# Mutations in a minibinder against an Imm-5-like protein

The target is an Imm-5-like domain-containing protein from Spirochaetia, possibly a single domain of it. Its site is mostly helical and mixes charged, aromatic and aliphatic side chains.

Target sequence: MDHHRQLMSWALAMTEHLIPYLSTSVDSLLLEALEIGKQWGEGSVGTGEAMGMSRSVHKHAQSVADPAYKLFCRAVGQAVATAHMADHSMGPVYYGRKLVTLLGMDADKELAWQLATLHELCPSLADGVVEALSEKGII

Starting 74-residue minibinder: MSAYRRLSRTPLMRRYEDRLFWAFAYHDEFRHRNPGTAANARLSDVVDRMSRAHYRGDFRRFNRLLRRHRRYFQ

Backbone model:
């Protein structure tokens, strides 16, 4: 699996990690977006379709009232946008940590999990991604 | 140059992605504090238009939107 697809896998894993924390079930738009991200990683969906889905998710997030669910929507939108630019894969780090903080959970524990998952899924990229996260101001 | 940097777009493209990322974060905070206002509706429209311009690579339009509406991002 090429490096760009590895980053999509990481972004999706971080986003899916949030699902058990949500107080409601994931709506069909978000489930479709996660599936499109997986299909892009498998080569069965093109970048244009993934970009369209990411934009739809971000537009949906604008109208979401529940703060935790809104952060989840943003994480989903960023994860799927990895198809367009590898840099979007870092978005779920920010949104996931903000979500667990909002819920009174340990943000440092979430980051540790996210980085362990990065090293597992993207071993040759991990150090560079950590540097990029720091440069972006997320960590 | 790390393997990740070989996958990243140009420094210019990274800066535009970063501006969009923080525009989403700012919009979410503004909406939380100002629900249902005309200013919130305008900001939502601006951020949506910036997003469309970014994904199309229309950075002239992206910059125009940012310049015209910069008071929302201060």
């Amino acid at each position: 699996m090429d490096h760009h697809r590895q980053l999509m896998s990481w972004a999706l894993a971080m986003t899916e990690h949030l699902i058990p924390y949500l107080s409601t079930s994931v709506d069909s738009l978000l489930l479709e977006a996660l599936e499109i991200g997986k299909q892009w990683g498998e080569g069965s969906v093109g970048t244009g379709e993934a970009m369209g889905m990411s934009r739809s998710v971000h537009k949906h997030a604008q109208s979401v009232a529940d703060p935790a669910y809104k952060l989840f929507c943003r994480a989903v939108g960023q994860a799927v946008a990895t198809a367009h630019m590898a840099d979007h894969s870092m978005g779920p780090v920010y949104y996931g940590r903000k979500l667990v903080t909002l819920l009174g959970m340990d943000a440092d524990k979430e980051l540790a999990w996210q980085l362990a998952t990065l090293h597992e899924l993207c071993p040759s990229l991990a150090d560079g991604v950590v540097e990029a996260l720091s440069e972006k101001g997320i960590i | 140059m790390s393997a990740y940097r070989r996958l990243s777009r140009t420094p210019l493209m990274r800066r535009y992605e970063d501006r969009l990322f923080w525009a989403f974060a700012y919009h979410d905070e503004f909406r939380h504090r100002n629900p249902g206002t005309a200013a919130n509706a305008r900001l939502s429209d601006v951020v949506d238009r910036m997003s469309r311009a970014h994904y199309r690579g229309d950075f002239r339009r992206f910059n125009r939107l940012l310049r015209r509406h910069r008071r929302y991002f201060q």

Every complex described here is a model, and every outcome is predicted from those models rather than measured. All mutations are in the binder, and each mutant is compared with the parent sequence, the best design so far.

## Serine 8 to threonine, serine 51 to glutamate

Problem: Would these mutations be expected to raise or lower binding?

Solution: Lower it sharply, most likely. Loop residue Ser8 hydrogen-bonds to target Asp87, while Ser51 in helix 3 has no steady partner. The mutant cannot be placed reliably on the target, so contacts cannot explain the loss. The parent sequence stays.

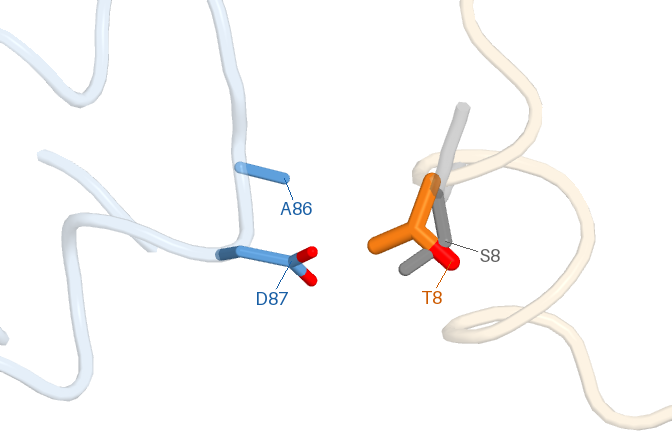
Serine 8 to threonine, with the old side chain gray, the new one orange, and target Ala86 and Asp87 blue. Each close-up shows one of several predicted models, with close polar atoms joined by dashes; the text follows the consensus of the predictions, so the two can differ.

## Histidine 32 to aspartate, asparagine 40 to threonine

Problem: Is this mutant a predicted gain, loss, or neutral for binding?

Solution: A large gain. His32 in helix 2 has no steady contact, whereas Asp32 forms a salt bridge with target Lys70, taking over from binder Asp28. Position 40 in helix 3 stays out of contact. Charge pairing plausibly helps, though neither mutation is tested alone. Both carry forward.

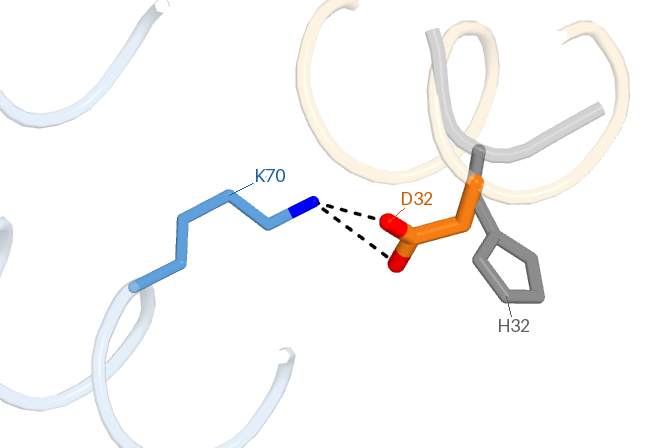
Histidine 32 to aspartate, with target Lys70.

## Alanine 3 to asparagine, tyrosine 55 to serine

Problem: Do these mutations make the binder stickier?

Solution: No, it is predicted to be far less sticky. Asn3 in helix 1 adds a hydrogen bond to the backbone of target Ser124. In helix 3, however, Ser55 loses the tyrosine's packing against target Met51, Ser54 and Arg55, which probably outweighs that bond. Neither is kept.

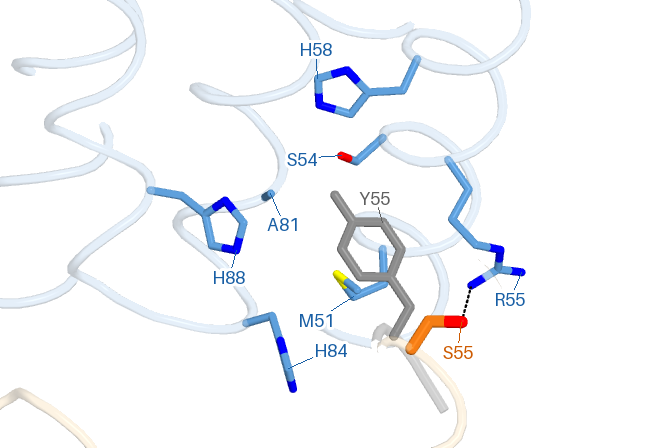
Tyrosine 55 to serine, with target residues including Met51, Ser54 and Arg55.

## Phenylalanine 21 to glutamine, phenylalanine 24 to alanine

Problem: Relative to the parent sequence, should predicted binding rise or fall?

Solution: It falls steeply. In helix 2, Phe21 lies against target Tyr94, Tyr95, Lys136 and Ile138, and Phe24 against target His58 and Arg74. The mutant finds no convincing placement, perhaps because so much hydrophobic surface is gone. Both phenylalanines stay.

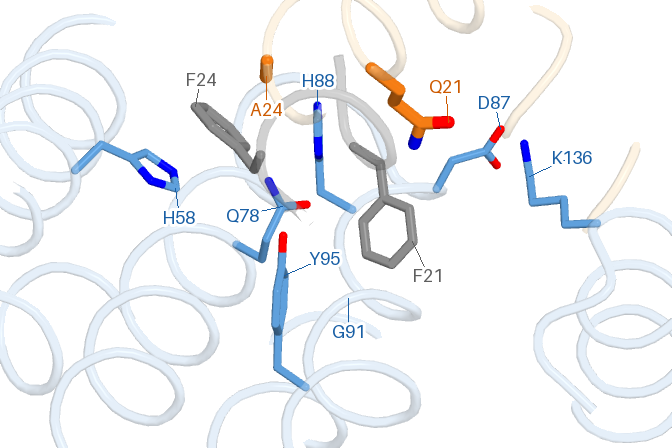
Phenylalanine 21 to glutamine and phenylalanine 24 to alanine, with target residues including His58, His88, Tyr95 and Lys136.

## Phenylalanine 24 to glutamate, arginine 52 to valine

Problem: Is the expected effect on binding gain, loss, or neutral?

Solution: A large loss. Glu24 trades the ring's packing for hydrogen bonds to target Gln78 and His88, and the binder shifts. In helix 3, Val52 only grazes target Arg55, which Arg52 rests against despite their like charges. Burying a carboxylate may cost more than its bonds repay. Both are dropped.

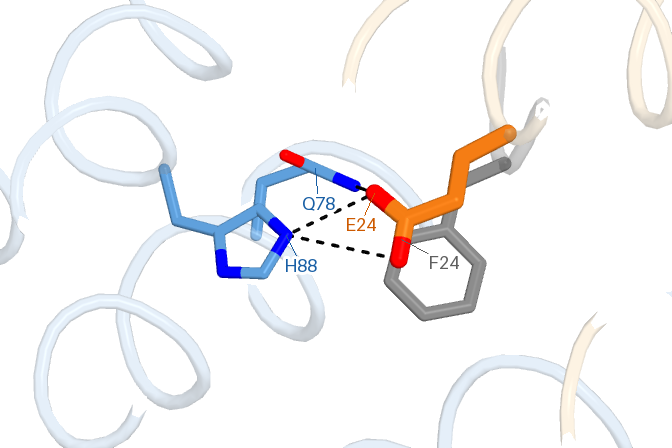
Phenylalanine 24 to glutamate, with target Gln78 and His88 and the old binder overlaid on the new pose.

## Serine 8 to proline, arginine 52 to lysine

Problem: Is this mutant stickier to the target?

Solution: No, much less sticky in the model. Pro8 lacks the hydroxyl that bonds to target Asp87, Lys52 loses touch with target Arg55, and the binder shifts. Proline may also distort the loop, but the two effects cannot be separated. The parent sequence stands.

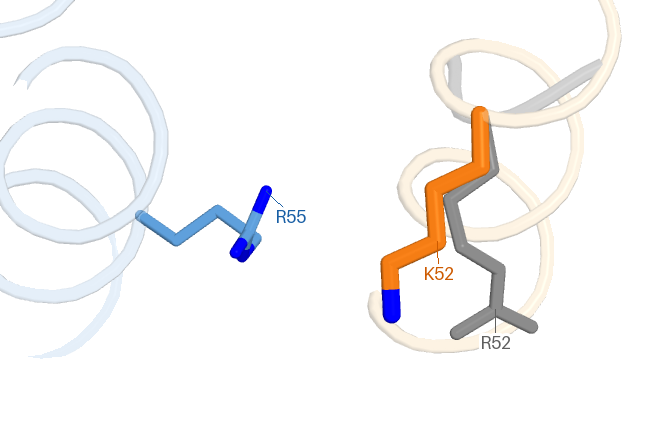
Arginine 52 to lysine, with target Arg55 and the old binder overlaid on the new pose.

## Glutamate 17 to asparagine, alanine 25 to isoleucine

Problem: Would these helix 2 mutations be expected to raise or lower binding?

Solution: Raise it, most likely. Ile25 reaches target Tyr94 and Tyr95, where alanine meets only the first. Asn17 still touches target Met85 but gives up target Asp87, His88 and a salt bridge to Lys136. Added hydrophobic packing may outweigh these losses and that of binder Ser8's hydrogen bond. Both carry forward.

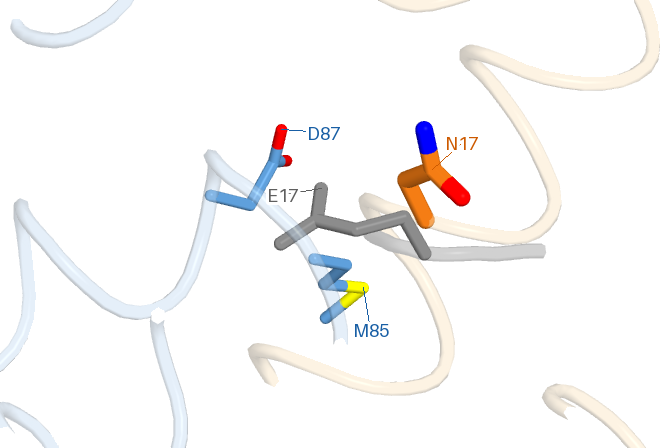
Glutamate 17 to asparagine, with target Met85 and Asp87 and the old binder overlaid on the new pose.

## Isoleucine 25 to phenylalanine, aspartate 32 to leucine

Problem: Which label fits predicted binding: gain, loss, or neutral?

Solution: Loss, and a large one. Phe25 meets the same two target tyrosines as isoleucine. Asp32, now paired with target Arg74, gives way to a leucine that merely brushes target Lys70 and Lys98. The missing salt bridge is a likely cause, though the bulkier ring may contribute. Neither is kept.

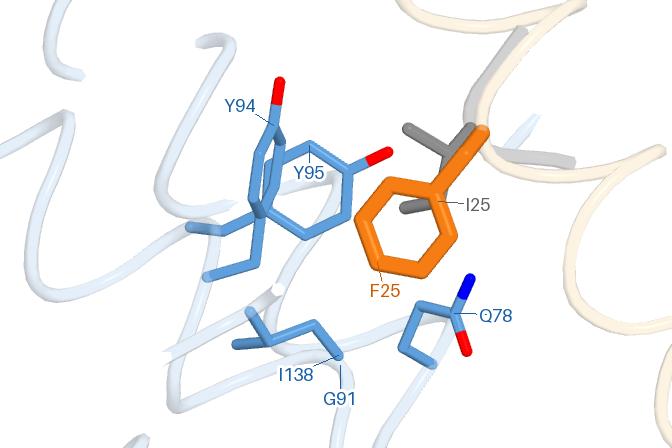
Isoleucine 25 to phenylalanine, with target residues including Tyr94 and Tyr95.

## Aspartate 18 to histidine, histidine 27 to leucine

Problem: Do these helix 2 mutations make the binder stickier?

Solution: No, it is predicted to be about equally sticky. His18 removes a like charge near target Asp87 but swaps a salt bridge to target Lys136 for a hydrogen bond and packing. Position 27 goes from grazing target Gln62 to resting on target His58, which binder Phe24 releases. These trades may cancel, and the parent sequence stays.

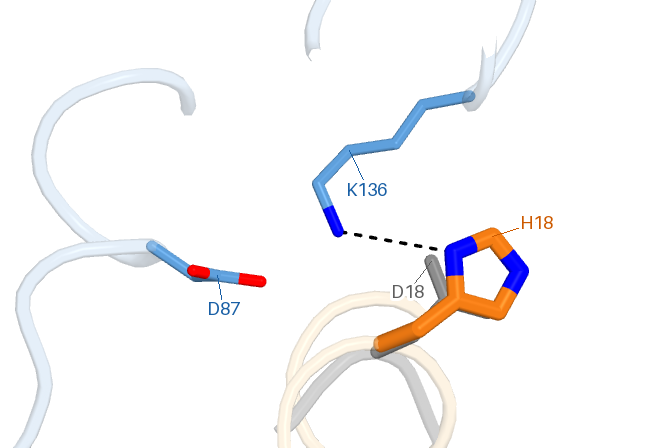
Aspartate 18 to histidine, with target Asp87 and Lys136.

## Tryptophan 22 to tyrosine, histidine 54 to serine

Problem: Should this pair raise or lower computed binding?

Solution: Lower it greatly. Trp22 in helix 2 lies against target Lys136 and Ile138. His54 in helix 3 hydrogen-bonds to target His84 and touches target Met85. The mutant has no dependable modelled placement, leaving the cause unresolved. Both are dropped.

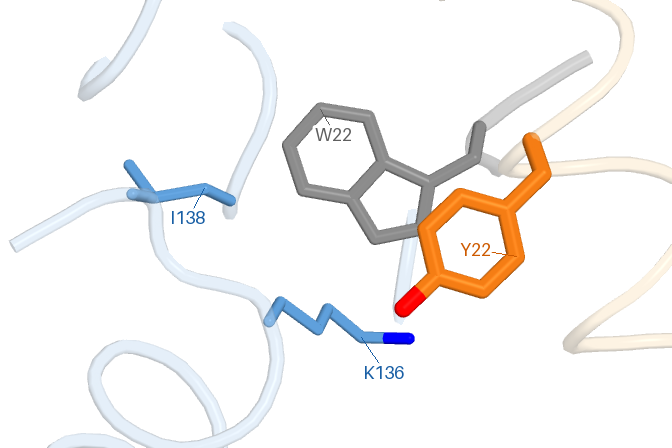
Tryptophan 22 to tyrosine, with target Lys136 and Ile138.

## Alanine 3 to leucine, histidine 54 to leucine

Problem: Is this mutant a predicted gain, loss, or neutral?

Solution: A large loss. Neither leucine makes a steady contact. Ala3 only skims the target, so losing His54's hydrogen bond and packing at target His84 and Met85 seems the likelier cause. The parent sequence stands.

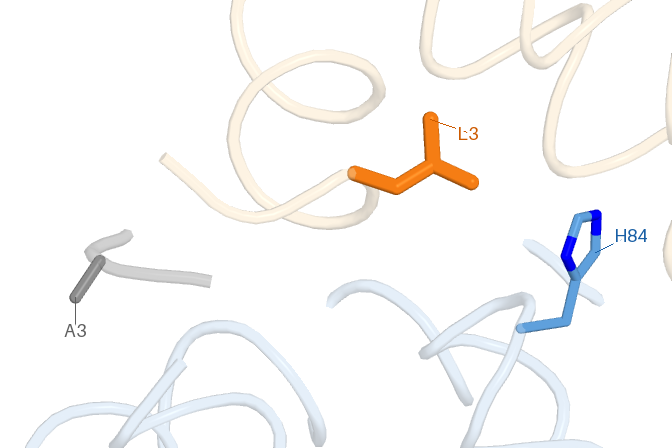
Alanine 3 to leucine, with target His84 and the old binder overlaid on the new pose.

## Leucine 20 to arginine, histidine 54 to asparagine

Problem: Does this pair make the binder stickier?

Solution: No, far less sticky by prediction. Arg20 in helix 2 keeps leucine's contact with target Met85 and adds a hydrogen bond to target His84. Asn54 also bonds to that histidine but loses the ring's packing, while binder Phe24 leaves target His58 and His88. Hydrogen bonds apparently cannot replace close packing here. Neither is kept.

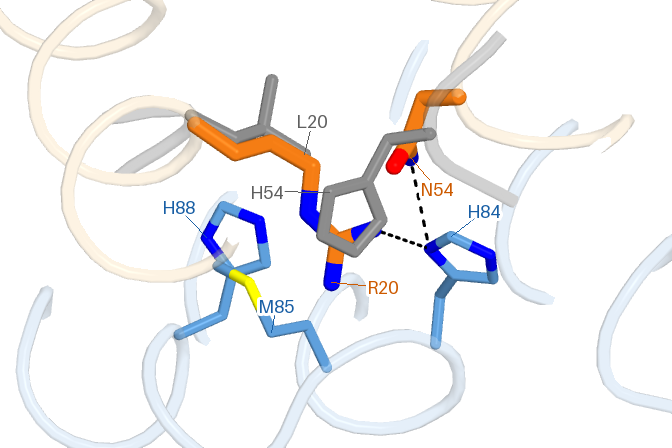
Leucine 20 to arginine and histidine 54 to asparagine, with target His84, Met85 and His88.

## Phenylalanine 21 to isoleucine, glutamate 29 to lysine

Problem: Would binding be expected to rise or fall?

Solution: Fall sharply, most likely. Phe21 now sits among target Asp87, Met90, Gly91, Lys136 and Ile138, and Glu29 in helix 2 hydrogen-bonds to target Tyr94. No reliable complex emerges for the mutant, so the lost ring, the reversed charge or both could be responsible. Both are dropped.

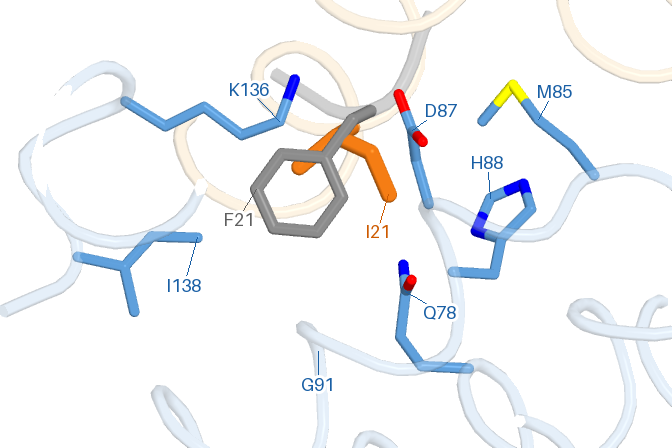
Phenylalanine 21 to isoleucine, with target residues including Asp87, Gly91, Lys136 and Ile138.

## Tyrosine 4 to proline, phenylalanine 24 to tyrosine

Problem: Does modelled binding show a gain, a loss, or neither?

Solution: A loss. Tyr4 in helix 1 nestles among target Leu7, Ala86, Met90, Gly128, Val129 and Ala132 and hydrogen-bonds to target Asp87. Pro4 keeps none of this. Tyr24 preserves the packing against target His58 and His88, so the proline is the likelier cause. The parent sequence stays.

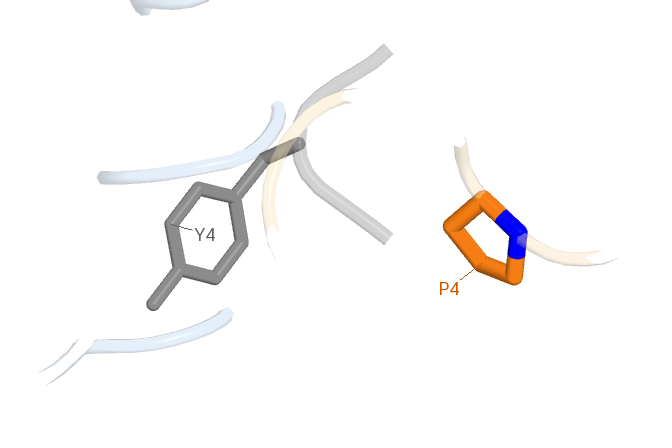
Tyrosine 4 to proline, with the old binder overlaid on the new pose and no target residue near enough to draw.

## Arginine 31 to aspartate, valine 46 to isoleucine

Problem: Is this mutant stickier to the target?

Solution: Yes, it is predicted to be stickier. Asp31 in helix 2 loses arginine's hydrogen bond to target Gln62 but still touches it, and gains salt bridges to target Lys70 and Arg74. Position 46 in helix 3 has no steady contact either way. An acid probably suits this basic patch better, though it is not tested alone. Both carry forward.

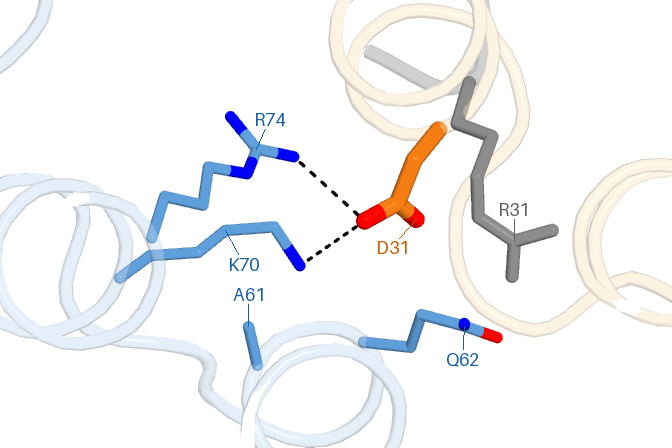
Arginine 31 to aspartate, with target Ala61, Gln62, Lys70 and Arg74.

## Tryptophan 22 to aspartate, serine 51 to threonine

Problem: Would these mutations be expected to raise or lower binding?

Solution: Neither; it would likely stay about the same. Asp22 loses the packing against target Lys136 and Ile138, and Thr51 loses serine's hydrogen bond to target His84. Those contacts may be dispensable, or offset by new ones such as binder Phe21 against target His88. The parent sequence stands.

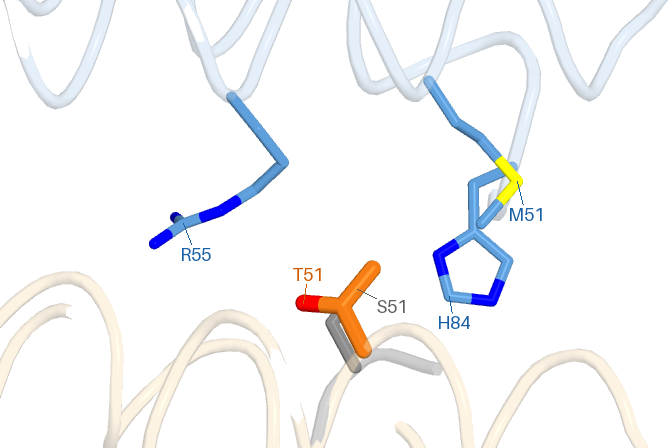
Serine 51 to threonine, with target Met51, Arg55 and His84.

## Leucine 20 to lysine, aspartate 48 to glutamine

Problem: Is the predicted result gain, loss, or neutral?

Solution: A large loss. Lys20 leaves target Met85 to hydrogen-bond with target His84 and His88. Gln48 in helix 3 still touches target Arg55 but cannot form aspartate's salt bridge. Losing either the nonpolar contact or the charge pair could explain the result. Neither is kept.

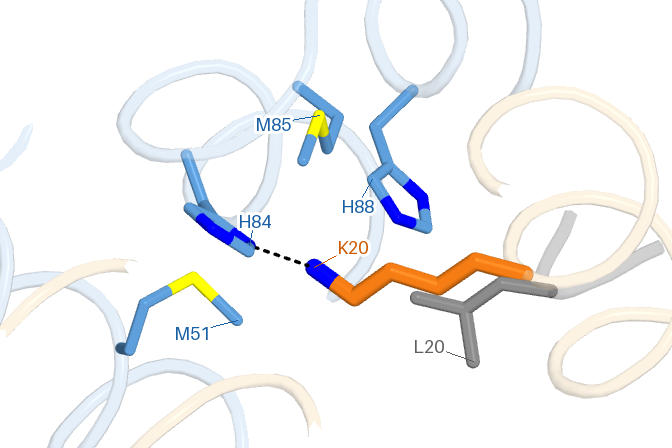
Leucine 20 to lysine, with target Met51, His84, Met85 and His88.

## The resulting design

The best design overall carries glutamate 17 to asparagine, alanine 25 to isoleucine, arginine 31 to aspartate, histidine 32 to aspartate, asparagine 40 to threonine and valine 46 to isoleucine. It ranks far above the start, and its interface is predicted with confidence.

Final sequence: MSAYRRLSRTPLMRRYNDRLFWAFIYHDEFDDRNPGTAATARLSDIVDRMSRAHYRGDFRRFNRLLRRHRRYFQ

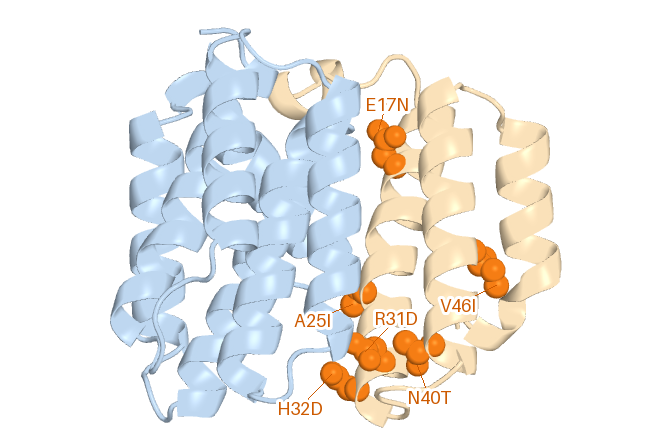
The whole final complex, with the target pale blue, the binder pale orange, and side chains that differ from the start as orange spheres.

## What this target wants from a binder

Because the mutations come in pairs, each position's role is an inference. The predictions favor aromatic side chains at binder Tyr4, Phe21, Phe24 and Tyr55, supported by aliphatic Leu20 against target Met85 and Ile25 against target Tyr94 and Tyr95. At binder position 54 they favor histidine, which both packs and hydrogen-bonds at target His84.

They also favor acids facing the target's basic residues: binder Asp28, Asp31 and Asp32 near target Lys70 and Arg74, and binder Asp48 at target Arg55. Binder positions 18 and 27 appear more tolerant, as does position 22 when given aspartate.

The predictions argue against removing the anchoring rings, placing charges at binder positions 20 or 24, neutralizing Asp32 or Asp48, and putting proline at 4 or 8. In these models, an added hydrogen bond seldom makes up for lost packing.